# Antibody Fv variants against the FAD assembly factor SdhE

The target was the FAD assembly factor SdhE from Pseudomonadota.

Target sequence (residues cited without a prefix): MSINRGRVRWQCRRALLELDLVFMRFLERHFDRLTDDQLADLDDLLRCDDYDLWAFVNGSKACEVDRWKEMVGLLRQR

Starting Fv (heavy chain H: and light chain L:, each numbered sequentially): VH: QVQLQESGPGLVKPSQTLSLTCSFSGFSISSIIFGAGWIRQPSGKGLEWLAHIYEMDMKRYNPSLKSRLTISKDTSKNQVSLKITSVTAADTAVYFCARMVQPTGVLDSWGQGTLVTVSS VL: DIQMTQSTSSLSASVGDRVTITCRASQSIRKYLNWYQQKPGKAVKLLIYWASKLQSGVPSRFSGSGSGTDYTLTISSLQQEDFATYFCQQDFTTSETFGQGTKLEIK

Predicted starting complex, target first:
């Protein structure tokens, strides 16, 4: 079983510039080390629109979905 | 209004290269949130995925056909193209292009399809 | 490749009927399951994505459900315009695959 890592990587590119810069850093530092289970959680999180994602990442909104919390944590790292 | 339009040769002789073009309107394929794909359907049969292009260097092909397929994007013309080399009668089908869109990556808009017949 | 099977190739029903179309994957696809409607000579239309999410502009009589390997599309009250062929598709893996289609005929 193998999730489509290429599609998930593409879905990390976002239209909101501030968010896209966060994801570019995440792609460089973390993406290639993620397990298939972590990628599935990331893929689910990526279905959020840019403003919701940005709110999670910049801390203005708490992430209440447990399965997303690890990925949000990684996105918040500088 | 989002619109996709396939353009193809209609008739192609065996062993030649089939070239298809998808023209987009209502959005720009140069935007990183959009990708494109090609799907075909032989008469009376199901749909078969052929290729995706997300970015110029990020392409995926159906493994059963990969040696014969080339997908490309021309952002200045707002177009995506597909080439299929060494065609046979088995390549006779209606060819569809479709758009993929973030955040889901699903094929959210399709063209009406263009028939390509491979015949001597 | 993940094989997608729609066990029914053709289904007849009347306007107003509740219709269920099924789709089975050869292995778990974790709700990466989409439903499309195809009418002759027209662009294929996305109905449902992520197994159960309704695409914008699609009537609410369409719904999807399922998980793992087994998925369904339901039309709660069939309308004349719902005469079409319906395909499921998995996009969990790079080699995306479609079911063979279920033709819905209205009597």
């Amino acid at each position: 079983m193998s999730i489509n890592r290429g599609r998930v990587r593409w879905q990390c590119r976002r239209a909101l510039l501030e968010l896209d810069l966060v994801f570019m850093r995440f792609l460089e530092r973390h993406f290639d080390r993620l397990t298939d289970d972590q990628l599935a959680d990331l893929d689910d999180l990526l279905r959020c629109d840019d403003y919701d994602l940005w709110a999670f990442v910049n801390g203005s909104k708490a992430c209440e979905v447990d399965r997303w919390k690890e990925m949000v944590g990684l996105l918040r790292q500088r | 209004q989002v619109q996709l339009q396939e353009s193809g040769p209609g008739l192609v002789k065996p062993s030649q290269t089939l070239s298809l073009t998808c023209s987009f309107s209502g959005f720009s394929i140069s935007s990183i949130i959009f990708g494109a794909g090609w799907i075909r359907q032989p008469s009376g049969k199901g749909l078969e995925w052929l290729a995706h292009i997300y970015e110029m260097d990020m392409k995926r092909y159906n493994p059963s056909l990969k040696s014969r397929l080339t997908i490309s994007k021309d952002t200045s013309k707002n177009q995506v193209s597909l080439k299929i080399t060494s065609v046979t009668a088995a390549d006779t089908a209606v060819y569809f292009c479709a758009r993929m869109v973030q955040p889901t990556g699903v094929l959210d808009s399709w063209g009406q399809g263009t028939l390509v017949t491979v015949s001597s | 490749d993940i094989q997608m099977t729609q066990s029914t190739s053709s289904l007849s029903a009347s306007v107003g009927d509740r219709v269920t179309i099924t789709c089975r994957a050869s292995q778990s696809i974790r709700k990466y399951l989409n439903w499309y409607q195809q009418k002759p000579g027209k662009a294929v239309k996305l109905l449902i994505y992520w197994a159960s999410k309704l695409q914008s502009g699609v009537p609410s009589r369409f719904s999807g459900s399922g998980s793992g390997t087994d998925y369904t599309l339901t039309i709660s009250s069939l309308q004349q315009e719902d005469f079409a062929t319906y395909f499921c598709q998995q996009d969990f893996t790079t080699s995306e695959t479609f079911g063979q289609g279920t033709k819905l005929e209205i009597k």

All structures and outcomes described here were computed predictions, not experimental measurements.

1. The first mutant combined H:Glu55 to Ser, L:Arg30 to Tyr and L:Thr93 to Ser, and its predicted binding was, in short, far worse than that of the starting baseline. H:Glu55 and L:Arg30 had formed salt bridges with the target's Arg13 and Asp37, respectively, while L:Thr93 had only grazed Ser2 and Asn4. Losing both charge pairs was a plausible cause, but the mutant could not be placed reliably on the target. The baseline stood.

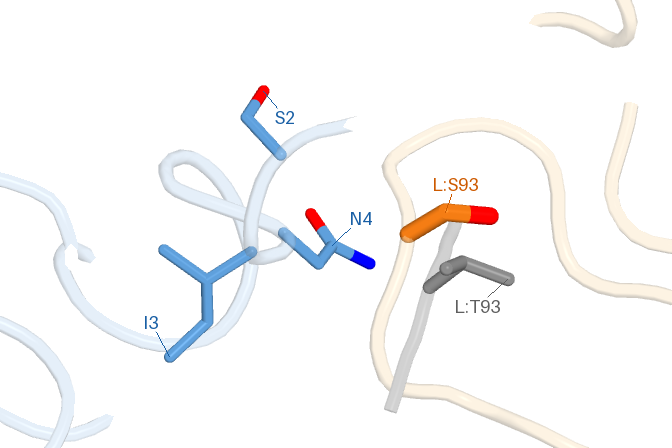
L:Thr93 to Ser beside target Ser2, Ile3 and Asn4, with the old side chain gray, the new one orange and target residues blue. Dashes in these pictures mark polar contacts in a single prediction; the text counts only contacts that most of the models share.

2. With H:Tyr54 to Gln and H:Thr104 to Gln, the binder was predicted to hold the target less firmly, and neither substitution was kept. H:Tyr54 had rested against Arg7 and Trp10, and H:Thr104 had hydrogen-bonded to Gln11 through its backbone. The new contacts were uncertain. Glutamine could in principle keep a backbone bond but could not replace an aromatic ring, making the tyrosine the likelier loss.

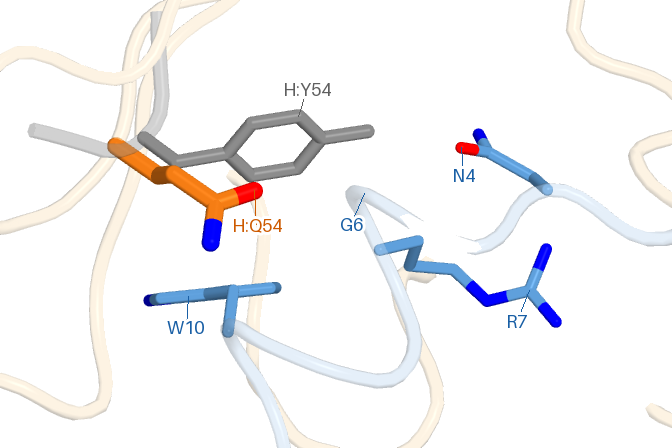
H:Tyr54 to Gln, overlaid on the baseline pose, near target Asn4, Gly6, Arg7 and Trp10.

3. Next came H:Arg60 to Asn with H:Pro103 to Glu. Predicted call: greatly reduced binding. H:Arg60 had only brushed Asn4 and Gly6, whereas H:Pro103 had lain against Arg47 and made a backbone hydrogen bond to Gln11. Removing proline may have loosened the CDR-H3 loop, although no dependable pose emerged to support this. The mutant was dropped.

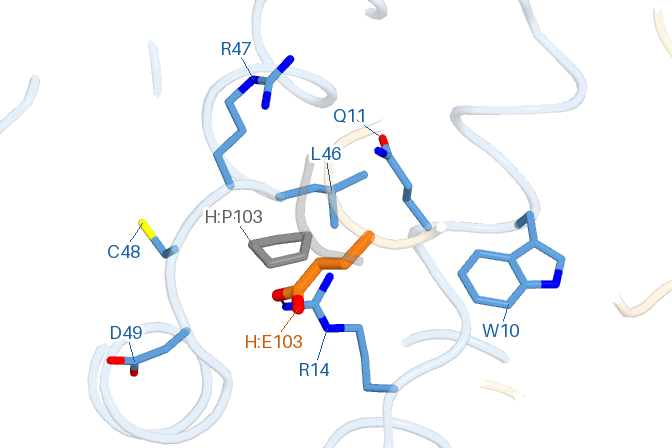
H:Pro103 to Glu among target residues including Gln11, Arg47 and Asp49.

4. Engineering L:Thr94 to Leu into the binder gave the target a far looser predicted partner, so threonine stayed. This CDR-L3 residue had hydrogen-bonded to Asn4. The mutant's binding mode was unresolved, but leucine is bulkier and lacks a hydroxyl, suggesting that the site suited a small polar side chain.

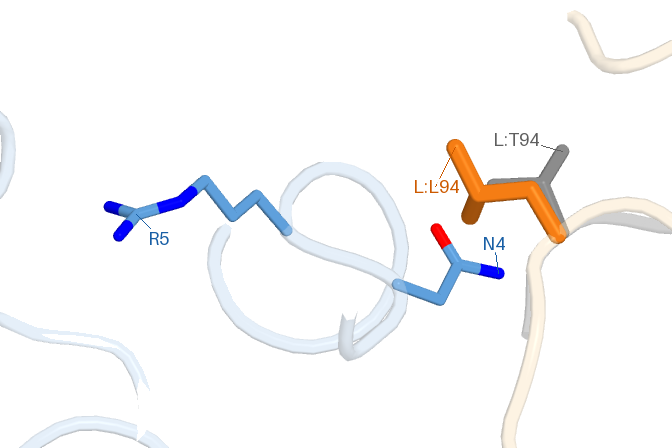
L:Thr94 to Leu, overlaid on the baseline pose, beside target Asn4 and Arg5.

5. Once H:Tyr54 to Thr, H:Pro103 to Lys and H:Gly105 to Gln were combined, binding was expected to fall far below the baseline, which remained in place. No trustworthy complex was obtained. The ring against Arg7 and Trp10 and the proline against Arg47 were again removed, and a long side chain replaced a glycine that had skimmed Trp10 and Gln11. Any of these could have contributed.

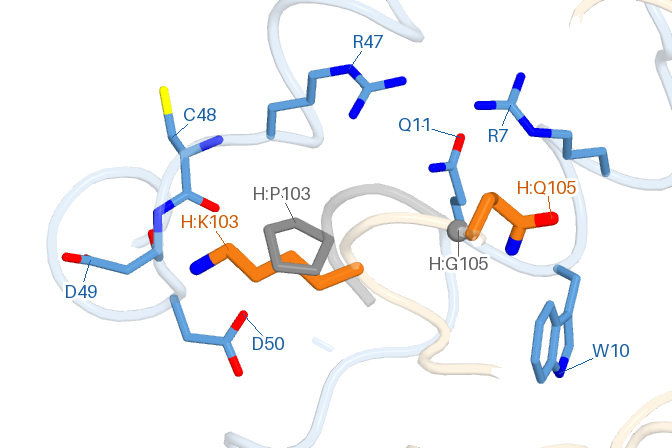
H:Pro103 to Lys and H:Gly105 to Gln near target Arg7, Trp10, Gln11 and Arg47.

6. H:Ile33 to Arg with H:Gly105 to Pro made the Fv bind better in the prediction, and this mutant became the baseline. Where glycine had hardly reached the target, H:Pro105 nestled against Arg7, Trp10, Gln11 and Arg47. In CDR-H1, H:Arg33 gave up isoleucine's contact with Ala15 and only grazed Trp10. H:Tyr54 gained a hydrogen bond to Asn4 and H:Pro103 reached Cys48, while the backbone bonds from H:Pro103 and H:Thr104 to Gln11 disappeared. The new proline's packing and rigidity offered the likelier explanation, but neither substitution was tested alone.

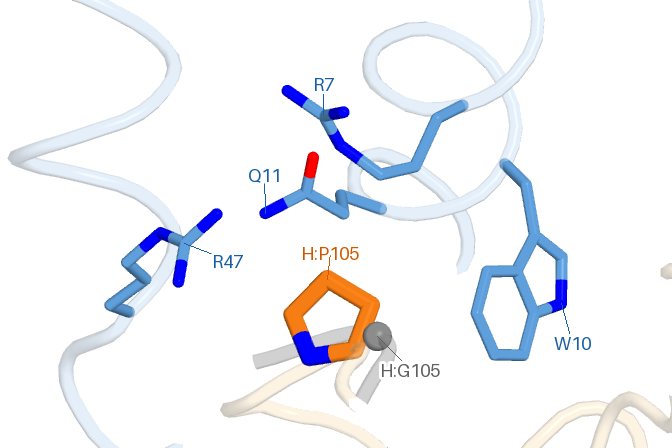
H:Gly105 to Pro with target Arg7, Trp10, Gln11 and Arg47.

7. For H:Pro105 to Gly, L:Arg30 to Asn and L:Tyr32 to Asn, the prediction in a word was worse, and the baseline was retained. With glycine back, the backbone bonds to Gln11 returned, but the packing of H:Pro105 vanished, as did that of H:Pro103 against Arg47 and Cys48. L:Asn30 traded the Asp37 salt bridge for hydrogen bonds to Arg47 and Arg67. L:Asn32 lost tyrosine's packing against Asp43 but hydrogen-bonded to both Asp43 and Arg47. The added polar contacts apparently did not repay the combined losses.

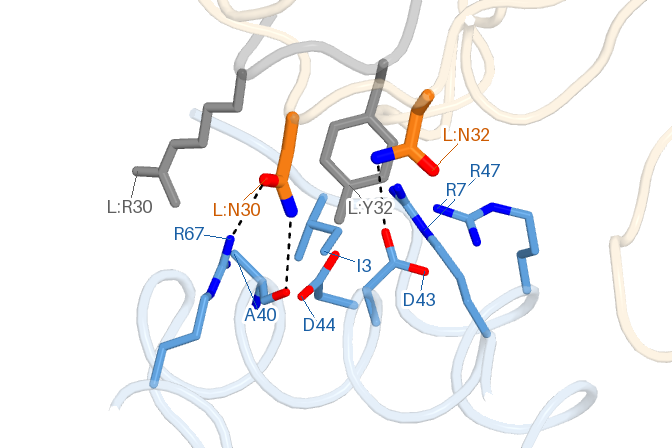
L:Tyr32 to Asn and L:Arg30 to Asn near target Arg7, Asp43, Arg47 and Arg67.

8. With H:Gly35 to Trp, H:Arg60 to His and H:Gln102 to Asn, the modelled binder held the target less firmly, and the set was discarded. H:Trp35 leaned on Arg7 and Trp10, where glycine had offered little, and H:His60 stayed as peripheral as arginine. The shorter H:Asn102 still lay against Trp10 and Gln11, but lost a hydrogen bond to Arg14 and shifted another from the backbone of Trp10 to that of Gln11. Contacts elsewhere with Asn4, Arg9 and Cys48 went, while others with Ser2 and Ile3 appeared. Tryptophan's bulk or asparagine's shorter reach may have disturbed the fit.

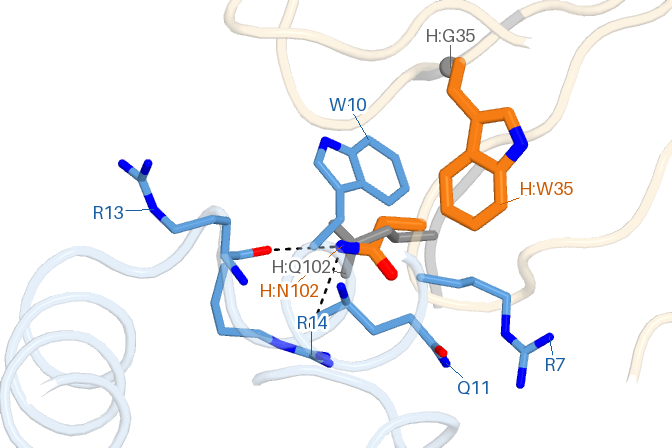
H:Gln102 to Asn and H:Gly35 to Trp around target Arg7, Trp10, Gln11, Arg13 and Arg14.

9. H:Arg60 to Glu was examined alone. Predicted call: enhanced binding, making this the new baseline. Arginine had made only glancing contact with Asn4 and Gly6, whereas glutamate hydrogen-bonded to Asn4, replacing its CDR-H2 neighbour H:Tyr54 in that role. A carboxylate is a good acceptor for an amide, and its negative charge may also have suited this arginine-rich stretch of the target.

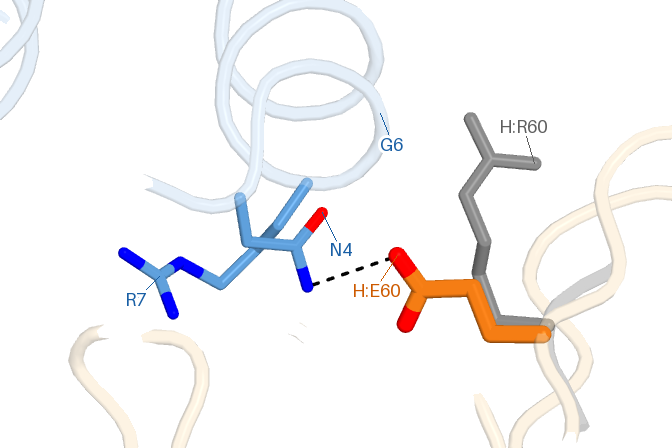
H:Arg60 to Glu beside target Asn4, Gly6 and Arg7.

10. Building in H:Ile32 to Tyr left the target with an essentially unchanged partner in the prediction, and the substitution was not adopted. Tyrosine preserved the backbone hydrogen bond to Trp10 and the contact with Arg13. It also lay against Arg14 and hydrogen-bonded to the backbones of Arg14 and Ala15. The contacts did not explain why these additions brought no benefit.

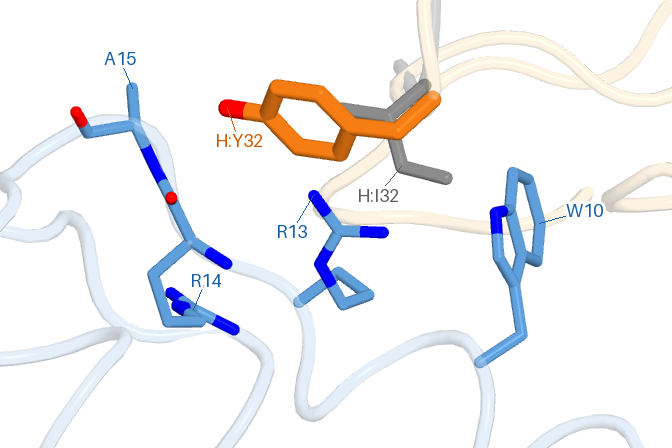
H:Ile32 to Tyr with target Trp10, Arg13, Arg14 and Ala15.

11. Once H:Tyr54 to Lys was introduced, binding was expected to decrease relative to the baseline, so tyrosine stayed. Lysine still touched Trp10 but no longer Arg7, although H:Pro103 regained its backbone bond to Gln11. A flexible, positive side chain probably made a poorer neighbour for arginine and tryptophan than a flat ring, consistent with the mutants that carried glutamine or threonine here.

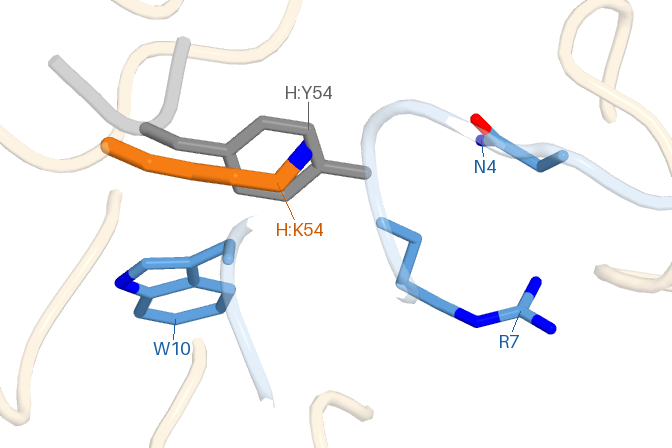
H:Tyr54 to Lys near target Asn4, Arg7 and Trp10.

12. H:Thr104 to Val with L:Trp50 to Leu made the Fv bind about the same, as computed, and the baseline did not change. Valine, like threonine, only brushed Arg47. In CDR-L2, tryptophan had rested on Asp44, and leucine rested on Arg47 instead. Both positions seemed tolerant of these replacements, unless opposing effects had cancelled.

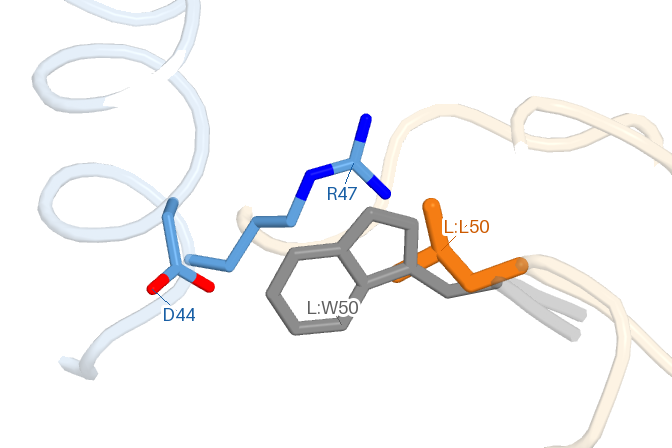
L:Trp50 to Leu beside target Asp44 and Arg47.

13. Taken together, H:Gly35 to Ile, L:Tyr32 to Asn and L:Thr93 to Ser were, in a word, better for predicted binding, and all entered the baseline. H:Ile35 settled against Trp10, which glycine had scarcely reached. L:Asn32 replaced tyrosine's packing against Ile3, Arg7 and Asp43 with hydrogen bonds to Arg7 and Arg47, keeping the one to Asp43. L:Ser93 touched Met1 as threonine had. Elsewhere, H:Arg33 formed a salt bridge with Asp20 while lying against the like-charged Arg13, H:Ile32 lost its hold on Trp10 and Arg13, and H:Met58 left Trp10. No single substitution could be credited. Both light-chain changes had appeared in poorer combinations, in mutants 1 and 7, so a group's outcome was a weak guide to its members.

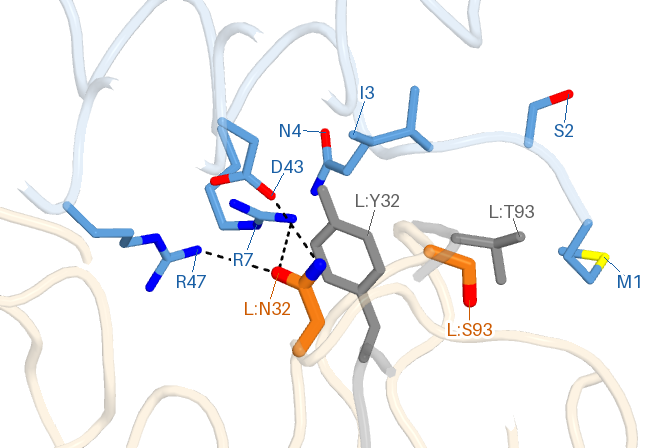
L:Tyr32 to Asn and L:Thr93 to Ser with target residues including Met1, Arg7, Asp43 and Arg47.

14. With L:Phe92 to Gln, the binder was expected to hold the target less firmly, and phenylalanine was retained. Glutamine kept the backbone-to-backbone hydrogen bond with Asn4 and the contact with Ile3, but lost Ser2. The salt bridge from H:Arg33 to Asp20 also went, along with the packing of H:Gln102 against Arg13 and of L:Ile2 against Met1. The broad nonpolar ring may have helped seat the target's N-terminus.

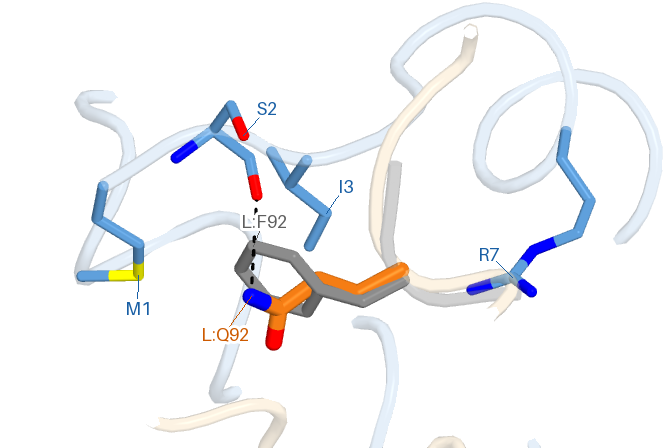
L:Phe92 to Gln beside target Met1, Ser2, Ile3 and Arg7.

15. L:Asn32 to Asp was tried on its own. Predicted call: greatly reduced binding, so asparagine stayed. Its neutral amide had hydrogen-bonded to Arg7, Asp43 and Arg47. Aspartate formed salt bridges with both arginines, and L:Asp91 gained one with Arg7, but the new charge sat close to Asp43. The Asp20 salt bridge was lost, as was the packing of H:Gln102 against Arg13 and of L:Trp50 against Asp43. Repulsion from Asp43 and the loss of a hydrogen-bond donor probably outweighed the new charge pairs.

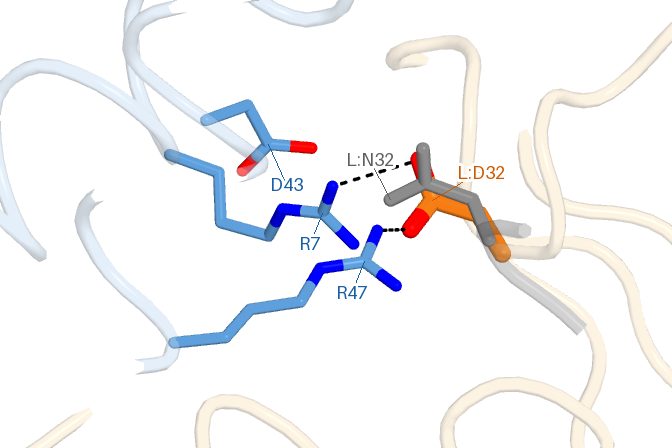
L:Asn32 to Asp among target Arg7, Asp43 and Arg47.

Mutant 13 was the best design overall, with a confidently modelled interface and far better predicted binding than the start. It carried H:Ile33 to Arg, H:Gly35 to Ile, H:Arg60 to Glu, H:Gly105 to Pro, L:Tyr32 to Asn and L:Thr93 to Ser.

Final sequence: VH: QVQLQESGPGLVKPSQTLSLTCSFSGFSISSIRFIAGWIRQPSGKGLEWLAHIYEMDMKEYNPSLKSRLTISKDTSKNQVSLKITSVTAADTAVYFCARMVQPTPVLDSWGQGTLVTVSS VL: DIQMTQSTSSLSASVGDRVTITCRASQSIRKNLNWYQQKPGKAVKLLIYWASKLQSGVPSRFSGSGSGTDYTLTISSLQQEDFATYFCQQDFSTSETFGQGTKLEIK

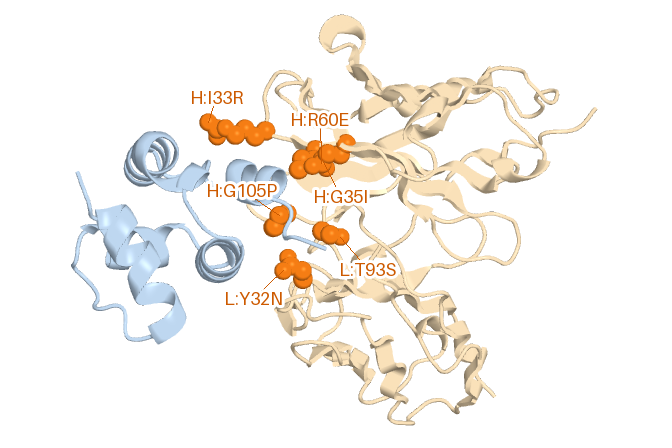
The final complex, with the target pale blue, the binder pale orange and side chains that differ from the start as orange spheres.

Against the target helix bearing Arg7, Trp10 and Gln11, the predictions favored close packing by aromatic H:Tyr54, aliphatic H:Ile35 and rigid H:Pro105, with H:Gln102 hydrogen-bonding to the target backbone. Evidence for the last three came only from combined substitutions. At the target's N-terminus, they favored the ring of L:Phe92 against Ser2 and Ile3, an acceptor for Asn4 in H:Glu60, and the small polar L:Thr94. The mixed charges of Arg7, Asp43 and Arg47 suited the neutral amide of L:Asn32 far better than an acid.

The changes to avoid, by these predictions, were a negative charge beside Asp43, leucine in place of L:Thr94, and loss of the ring at H:Tyr54 or L:Phe92. Combinations that removed H:Pro103, H:Glu55 or L:Arg30 also fared poorly. Extra hydrogen bonds or salt bridges were not by themselves a sign of tighter predicted binding.